Student: The nanobody covers a mostly helical patch and an adjoining loop on a GAF domain-containing protein from Streptomyces. What holds it there?

Target: MRLLGRSGDGAAAEDFGFLGLLLAGDRDIAGFVERTIGQVVAYDERRGTDLLRTLDAYFTCGMSPARTKDELHVHVNTVAQRLERVGRLLGEDWQSPARALEIQLALRLHRLSAPPRH

Starting nanobody: QVQLQESGGGLVQAGGSLRLSCAKSGRLLIVFIMGWFRQAPGKEREFVAAIRLSNDETNYADSVKGRFTILRDKGMNTAYLQMNSLEPEDTAVYYCAARTLLGTDFRRMNFWGQGTQVTVSS

Here is the predicted structure of the unmutated complex.
């Protein structure tokens, strides 16, 4: 029985995002998080930006740029520019239901791994 | 919480070899990088080696390249530091370290073991 209702023949676990993580025997959670949001983190490291924080706030605020700008205390144009950059890094379909779910899960897993705040 | 426990330290003659082990626990936390730092008496802690657990990418301090090898098991519970061609200057307390924050920097660790003494006699 095929678990995803798609042609599963030859598909690698990473091709199914989080579902591939659940189905894989070794459960490479670090790899899933890195593949899903790692480019955003790398960009922030290189440029000194806050894309990851903005992305996390955006989902927490119900995908509302207006509420996100209030949460972050920036102008709404800044939120829009950051989210356009996220799309260039993660793919333009990043807000589709399947991708958004994967990204939100990766953000939650990453948050659970963070050290206590000082 | 990630907990790190080092083992395998001890006394070894110059030119000899030693293998350090670091076991991690706390599987509810994601560990992205494991590695080793060392601190000799009167000196600052310095980076030795690290490995990214998702893809086995490694990074080494210049002072140990070619002599030390970092490895890990497939269960992602244990990292190893194989130290060959040891010199008296390698004498230090060796600390296992882990990074639970996503990022590209192999050296930005946020969890530390208690350390294990390595002493290289001339």
């Amino acid at each position: 029985m095929r678990l995803l209702g798609r042609s599963g023949d030859g598909a690698a676990a990473e091709d199914f995002g989080f579902l591939g993580l659940l189905l894989a025997g070794d459960r490479d959670i670090a790899g899933f998080v890195e593949r899903t949001i790692g480019q955003v983190v790398a960009y922030d490291e290189r440029r000194g930006t806050d894309l990851l924080r903005t992305l996390d706030a955006y989902f927490t605020c119900g995908m509302s740029p207006a509420r996100t700008k209030d949460e972050l205390h920036v102008h709404v144009n800044t939120v829009a520019q950051r989210l356009e950059r996220v799309g260039r890094l993660l793919g333009e379909d990043w807000q589709s239901p399947a991708r958004a779910l994967e990204i939100q899960l990766a953000l939650r897993l990453h948050r659970l791994s963070a050290p206590p705040r000082h | 919480q990630v907990q790190l426990q080092e083992s395998g330290g001890g006394l070894v003659q110059a030119g000899g070899s030693l293998r350090l082990s670091c076991a991690k626990s706390g599987r509810l936390l994601i560990v992205f990088i494991m590695g080793w730092f060392r601190q000799a008496p009167g000196k600052e802690r310095e980076f030795v080696a690290a490995i990214r657990l998702s893809n086995d990418e490694t990074n080494y301090a210049d002072s140990v390249k070619g002599r030390f090898t970092i490895l890990r098991d497939k269960g992602m519970n244990t990292a190893y530091l194989q130290m060959n061609s040891l010199e008296p200057e390698d004498t230090a307390v060796y600390y296992c370290a882990a990074r639970t924050l996503l990022g590209t920097d192999f050296r930005r660790m946020n969890f530390w073991g208690q350390g294990t003494q390595v002493t290289v006699s001339s």

Tutor: All structures and effects here are computed predictions, with no experimental confirmation. Numbering runs sequentially along each chain, not by an antibody scheme. The binder's CDR1 lies against target Ile29, Ala30, Val33 and Ser113, while CDR2 meets target Glu34. CDR3 stretches from target Val41 and Glu45 to His110 and the loop at Pro115.

Student: Taking this nanobody as the current lead, what does L29F+G103D+N110D do?

Tutor: It is expected to reduce affinity sharply, and no reliable pose emerges. Binder Gly103 lies beside target Glu45, so aspartate there may be repelled, though the other substitutions could contribute.

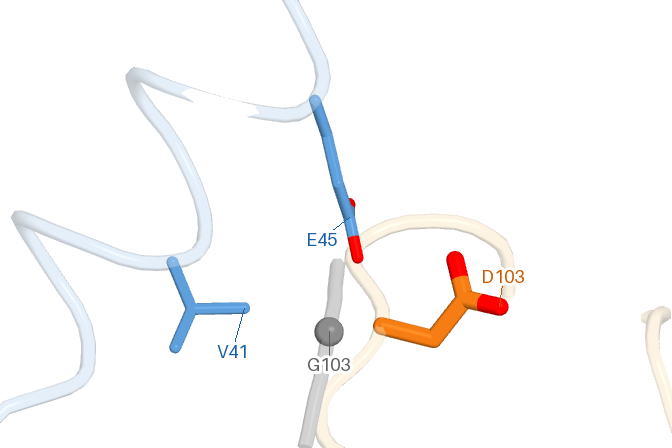
G103D beside target Val41 and Glu45, with old side chains gray, new ones orange and target residues blue. These views use one predicted model apiece and draw its polar contacts as dashes; the text follows the consensus of the predictions, so the two can differ.

Student: And F32I+S54G+L102I?

Tutor: Computed binding goes far down, leaving the pose uncertain. Binder Phe32 and Leu102 normally both pack against target Glu34 and His110, and binder Ser54 hydrogen-bonds to Glu34. Isoleucine keeps the hydrophobicity but perhaps lacks the shape.

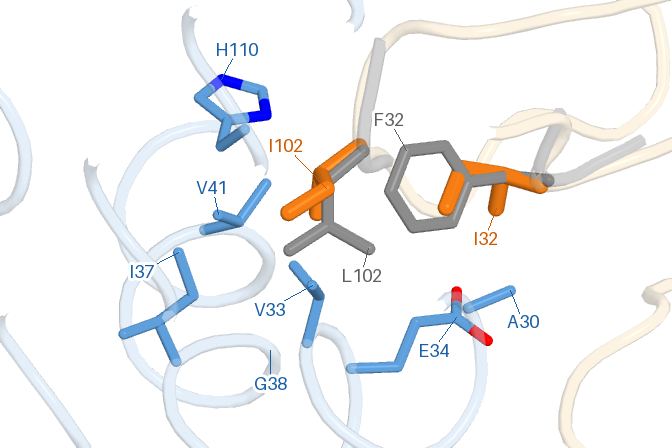
L102I and F32I with target Val33, Glu34, Val41 and His110.

Student: What about L102H+T104S?

Tutor: The modelled interaction gets much weaker, with no dependable placement. Histidine brings polarity where leucine meets target Ile37 and Val41, and serine lacks the methyl that may help binder Thr104 pack on target Ala42.

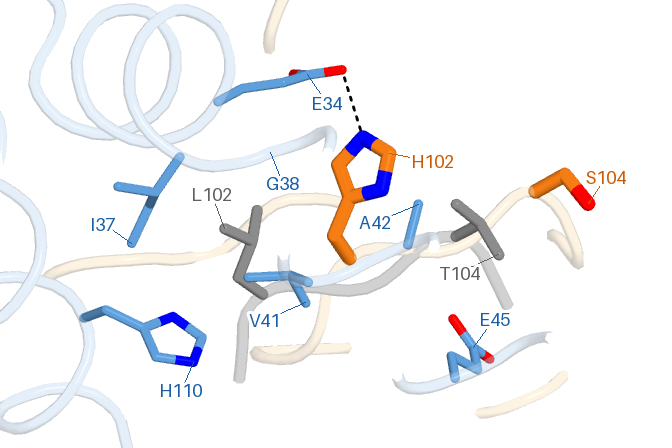
L102H and T104S with target Ile37, Val41, Ala42 and Glu45.

Student: How does R99H+T100L fare?

Tutor: It is inferior by the score. Binder position 99 loses its salt bridge to target Glu45. Leucine at 100 only grazes target Ser113, having no hydroxyl to repeat threonine's hydrogen bond to that backbone.

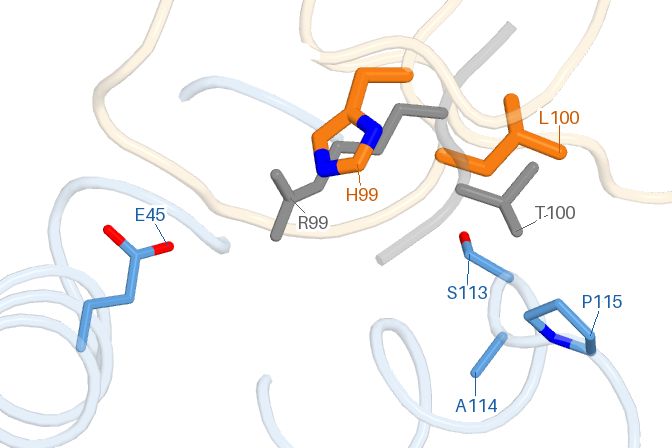
T100L and R99H with target Glu45, Ser113 and Ala114.

Student: What happens with G103Y+N110G?

Tutor: The pair is predicted to be strongly deleterious, and the pose is unresolved. Both original residues merely brush the target. Tyrosine may crowd target Val41 and Glu45, or moving the glycine may reshape CDR3.

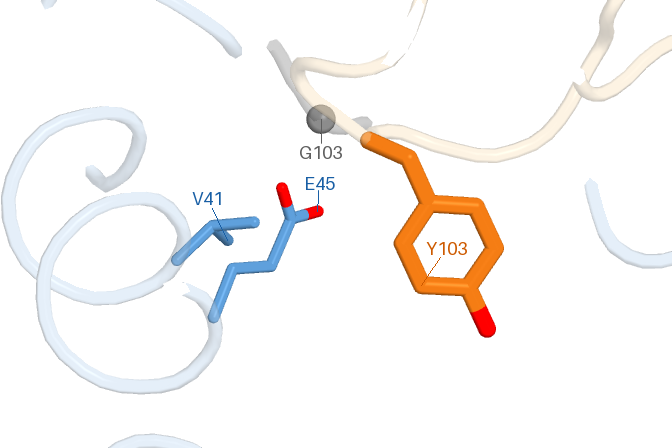
G103Y with target Val41 and Glu45.

Student: And I30N+R99K+L101A?

Tutor: Computed binding goes down. Binder Ile30 packs on target Ile29, Ala30 and Leu109, whereas polar asparagine packs only on Ser113. Alanine at 101 gives up target Ala114 and Pro115, and lysine at 99 misses the salt bridge.

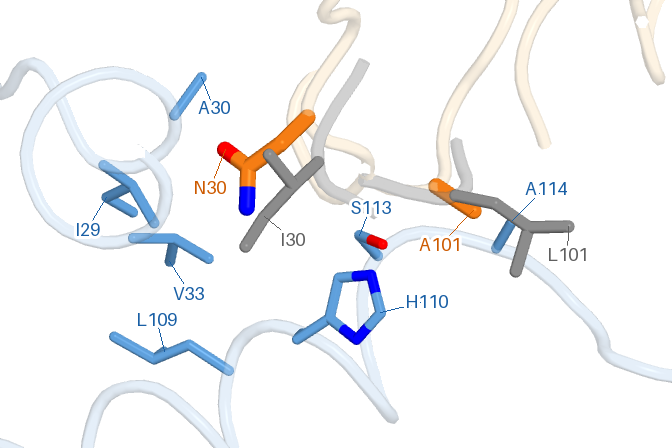
I30N and L101A with target Ile29, Ala30, Leu109 and Ala114.

Student: What of I30V+L102F+G103F?

Tutor: This mutant is far inferior by the score and has no trustworthy pose. Two adjacent rings in CDR3 may be too bulky for the helix face around target Val41.

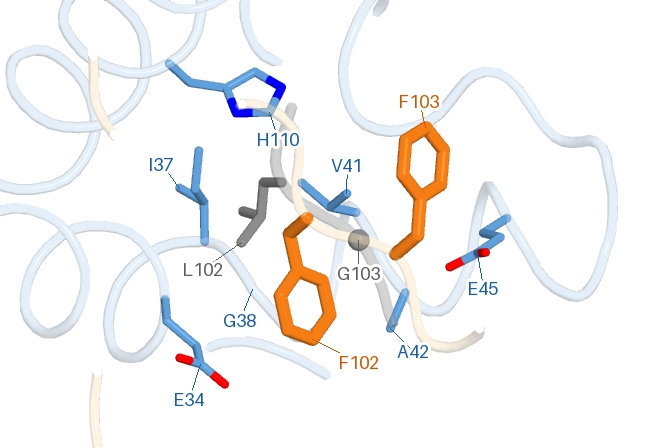
L102F and G103F with target Ile37, Gly38, Val41 and Glu45.

Student: How about S54N+L102G+N110S?

Tutor: The modelled interaction weakens greatly, and its geometry is uncertain. Glycine removes the leucine side chain that spans target Glu34, Ile37, Val41 and His110, a plausible main cause.

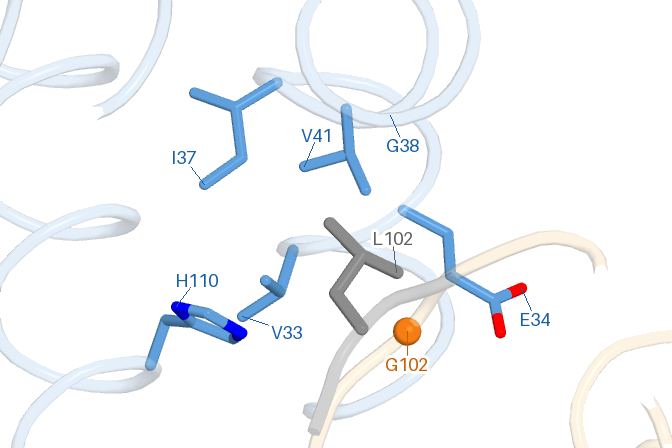
L102G, laid onto the earlier design's pose, with target Glu34, Ile37, Val41 and His110.

Student: And R52Y+L102P?

Tutor: Expected affinity drops steeply, with no convincing pose. Tyrosine cannot replace binder Arg52's salt bridge to target Glu34. Proline shortens the side chain at 102 and lacks a backbone NH, which could compromise the backbone hydrogen bond to target His110.

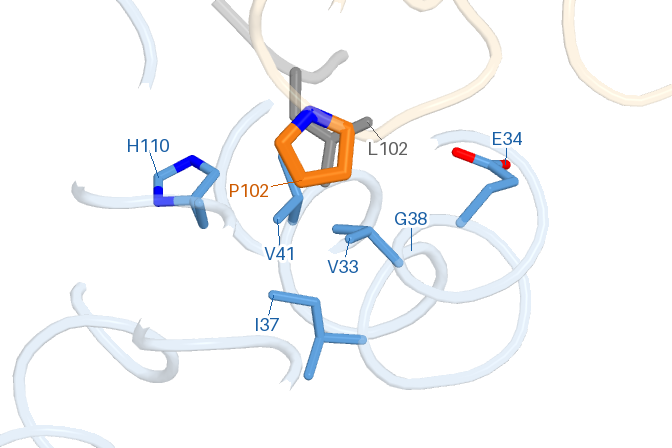
L102P with target Glu34, Ile37, Val41 and His110.

Student: What does I30V+F32Q+L102R give?

Tutor: It is predicted to be highly deleterious, and the binder cannot be placed reliably. Two central hydrophobic side chains become polar or charged, probably a poor match for target Val33, Ile37 and Val41.

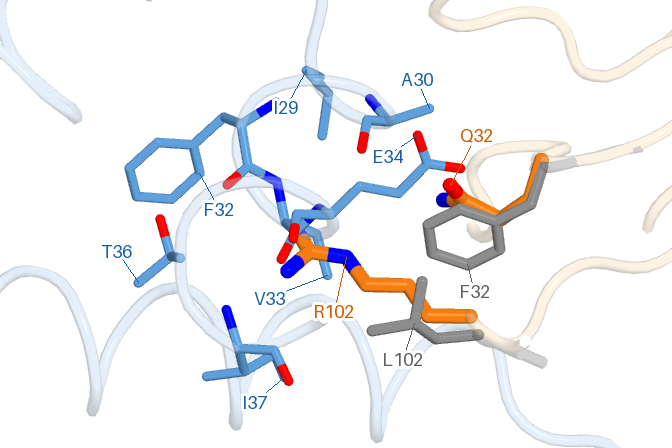
L102R and F32Q, laid onto the earlier design's pose, with target Ala30, Val33, Glu34 and Ile37.

Student: And I30V+D105N+N110S?

Tutor: This one is predicted to be about neutral, so the current lead stays. Valine loses target Leu109 but keeps Ile29, Ala30 and the backbone bond to Ser113. Binder Asn105 skims target Glu45 as aspartate does, and binder Ser110 packs on target Pro115. I30V and N110S therefore seem unlikely to explain the earlier losses.

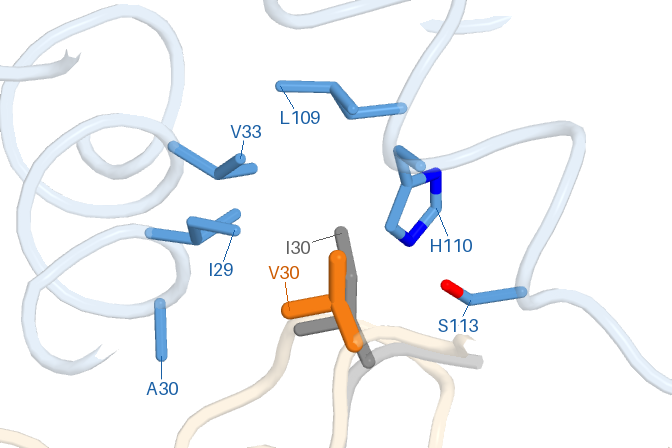
I30V with target Ile29, Ala30, Leu109 and Ser113.

Student: What about T100R+L102F?

Tutor: Computed binding falls a long way, without a credible pose. Long arginine may not fit where threonine bonds to target Ser113, and phenylalanine may not fit leucine's site. Their effects cannot be separated.

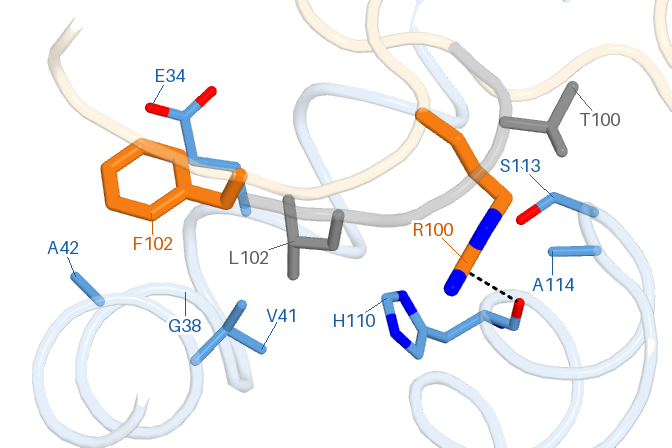
L102F and T100R with target Glu34, Val41, His110 and Ser113.

Student: How does F32L+N110K do?

Tutor: It is much inferior by the score, with the pose in doubt. Leucine may cover target Ala30, Val33, Glu34 and His110 less well than a flat ring, though the lysine could also matter.

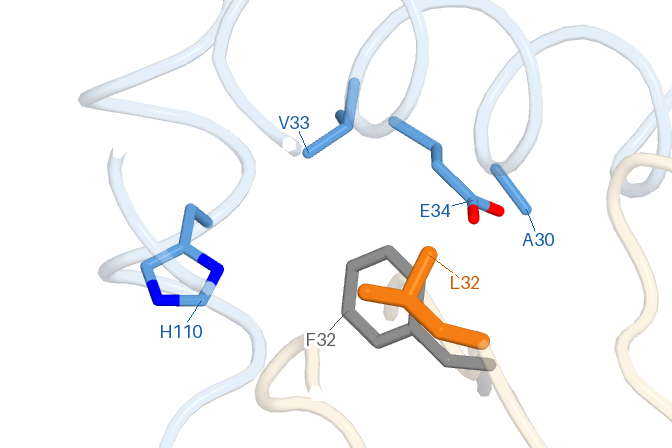
F32L with target Ala30, Val33, Glu34 and His110.

Student: And L53V+L101R?

Tutor: The pair is expected to enhance affinity and becomes the current lead. Binder Val53 now grazes target Arg27 and Ala30, and binder Thr100 gains a backbone hydrogen bond to target Ser113. Arginine at 101 keeps target Ala114, loses Pro115 and approaches like-charged Arg117, so its own contacts don't explain the gain.

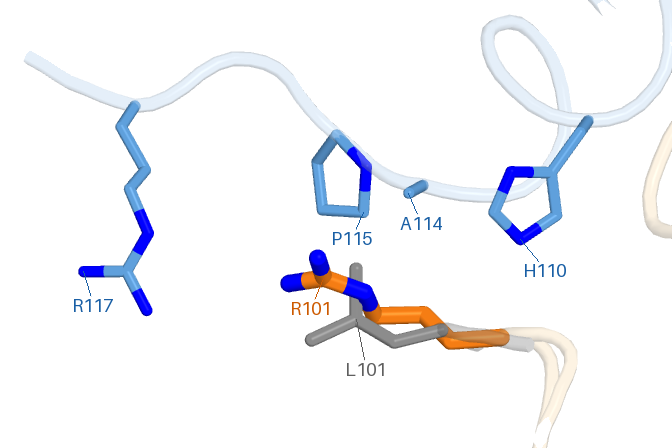
L101R with target Ala114, Pro115 and Arg117.

Student: On that background, what does L29E+S54P do?

Tutor: The modelled interaction gets weaker. Binder Glu29 packs on target Ser113, and proline on target Ala30, Gly31 and Glu34. But Glu34 loses serine's hydrogen bond, the salt bridge from binder Arg52 and packing from binder Phe32, which probably outweighs the new contacts.

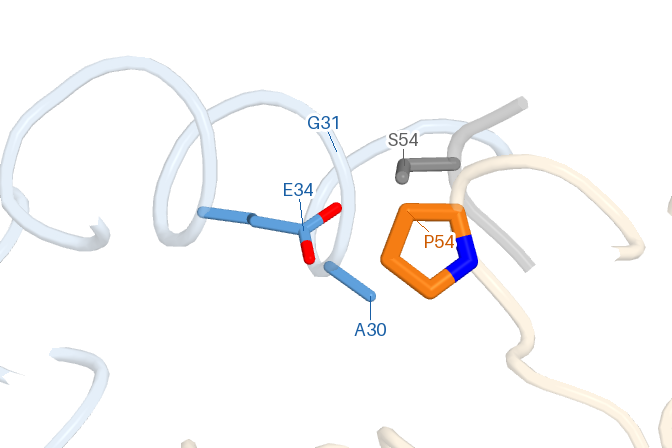
S54P with target Ala30, Gly31 and Glu34.

Student: And R52Y+R101G?

Tutor: Predicted affinity is greatly reduced. Tyrosine makes no lasting contact in place of the bridge to target Glu34, and glycine abandons target Ala114. The bridge from binder Arg99 to target Glu45 also disappears.

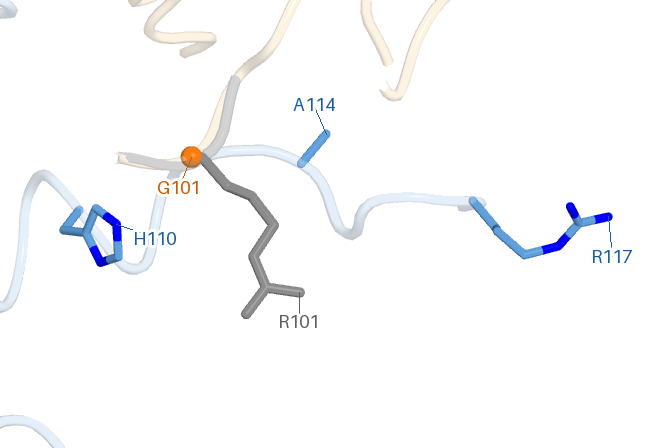
R101G with target His110, Ala114 and Arg117.

Student: What about L28S+I30V+R99Q?

Tutor: It is superior by the score and becomes the current lead. Binder Ser28 and Gln99 make no stable target contact, so the Arg99 salt bridge appears dispensable. Valine keeps target Ile29, Ala30 and Ser113 but loses Leu109. Binder Leu29 gains packing on target Ser113, and binder Ser54 on target Ala30, suggesting a subtle reseating that no single substitution can claim.

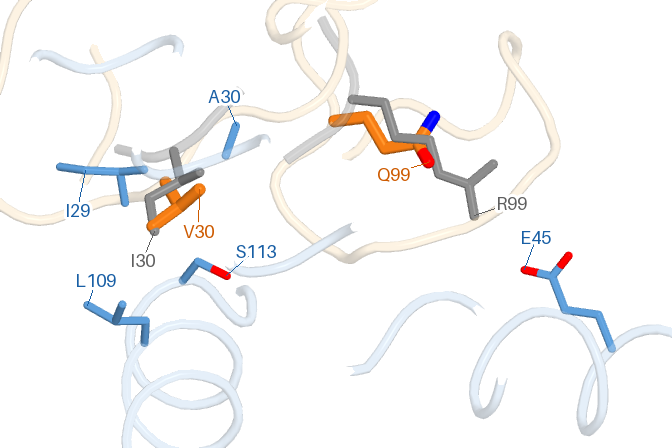
I30V and R99Q with target Ile29, Ala30, Glu45 and Ser113.

Student: From there, how does R101L+T104G fare?

Tutor: Computed binding goes down drastically, and the pose becomes unreliable. Leucine at 101 is compatible with the starting pose, so suspicion falls on glycine, which removes the threonine side chain that packs on target Ala42 and hydrogen-bonds to Glu45.

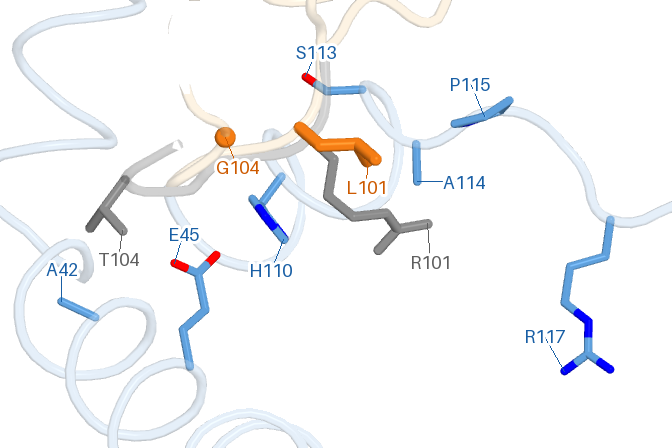
R101L and T104G with target Ala42, Glu45, Ala114 and Pro115.

Student: And G103S+F106W?

Tutor: This is predicted to be beneficial and becomes the current lead. Serine hydrogen-bonds to target Glu45, which glycine only brushes; a small donor may fit where acidic or aromatic side chains do not. Binder Leu102 loses packing on target Ile37 and His110, and binder Thr104 on Glu45. Tryptophan at 106 has no persistent target contact, but could act indirectly.

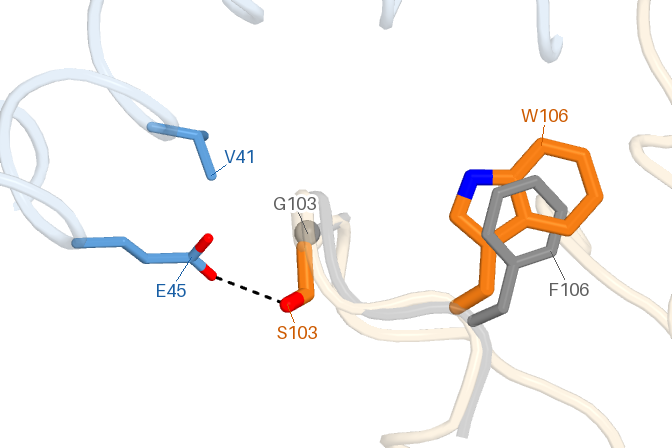
G103S and F106W with target Val41 and Glu45.

Student: Which design is best overall?

Tutor: That one, carrying L28S+I30V+L53V+R99Q+L101R+G103S+F106W. It is far superior to the start by the score, with a confidently predicted interface.

Final nanobody: QVQLQESGGGLVQAGGSLRLSCAKSGRSLVVFIMGWFRQAPGKEREFVAAIRVSNDETNYADSVKGRFTILRDKGMNTAYLQMNSLEPEDTAVYYCAAQTRLSTDWRRMNFWGQGTQVTVSS

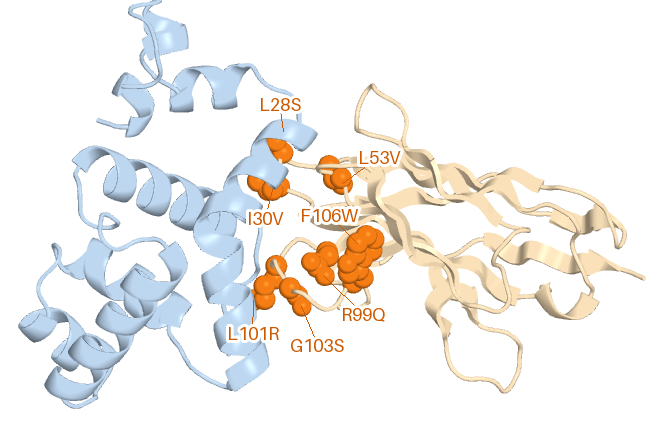
The final complex, with the target pale blue, the binder pale orange and side chains that differ from the start as orange spheres.

Student: So what does this target want from a binder?

Tutor: The predictions favor a hydrophobic centre of binder Phe32 and Leu102, over target Ala30, Val33, Glu34, Val41 and His110. Every mutant replacing either loses a reliable pose, though each carries other substitutions too. Binder position 30 suits valine or isoleucine.

Around that centre, they favor partners for the target's glutamates: binder Arg52 and Ser54 for Glu34, and binder Ser103, Thr104 and Arg108 for Glu45. Binder Thr100 bonds to target Ser113, and binder Asp56 pairs with target Arg27. Position 101 seems to need a sizeable side chain, and in the final model its arginine packs on target Ala114 and Pro115 and bonds to the latter's backbone.

They argue against reshaping that centre, putting acid or rings at binder position 103, trimming 101 or 104, or stripping Glu34 of its polar partners.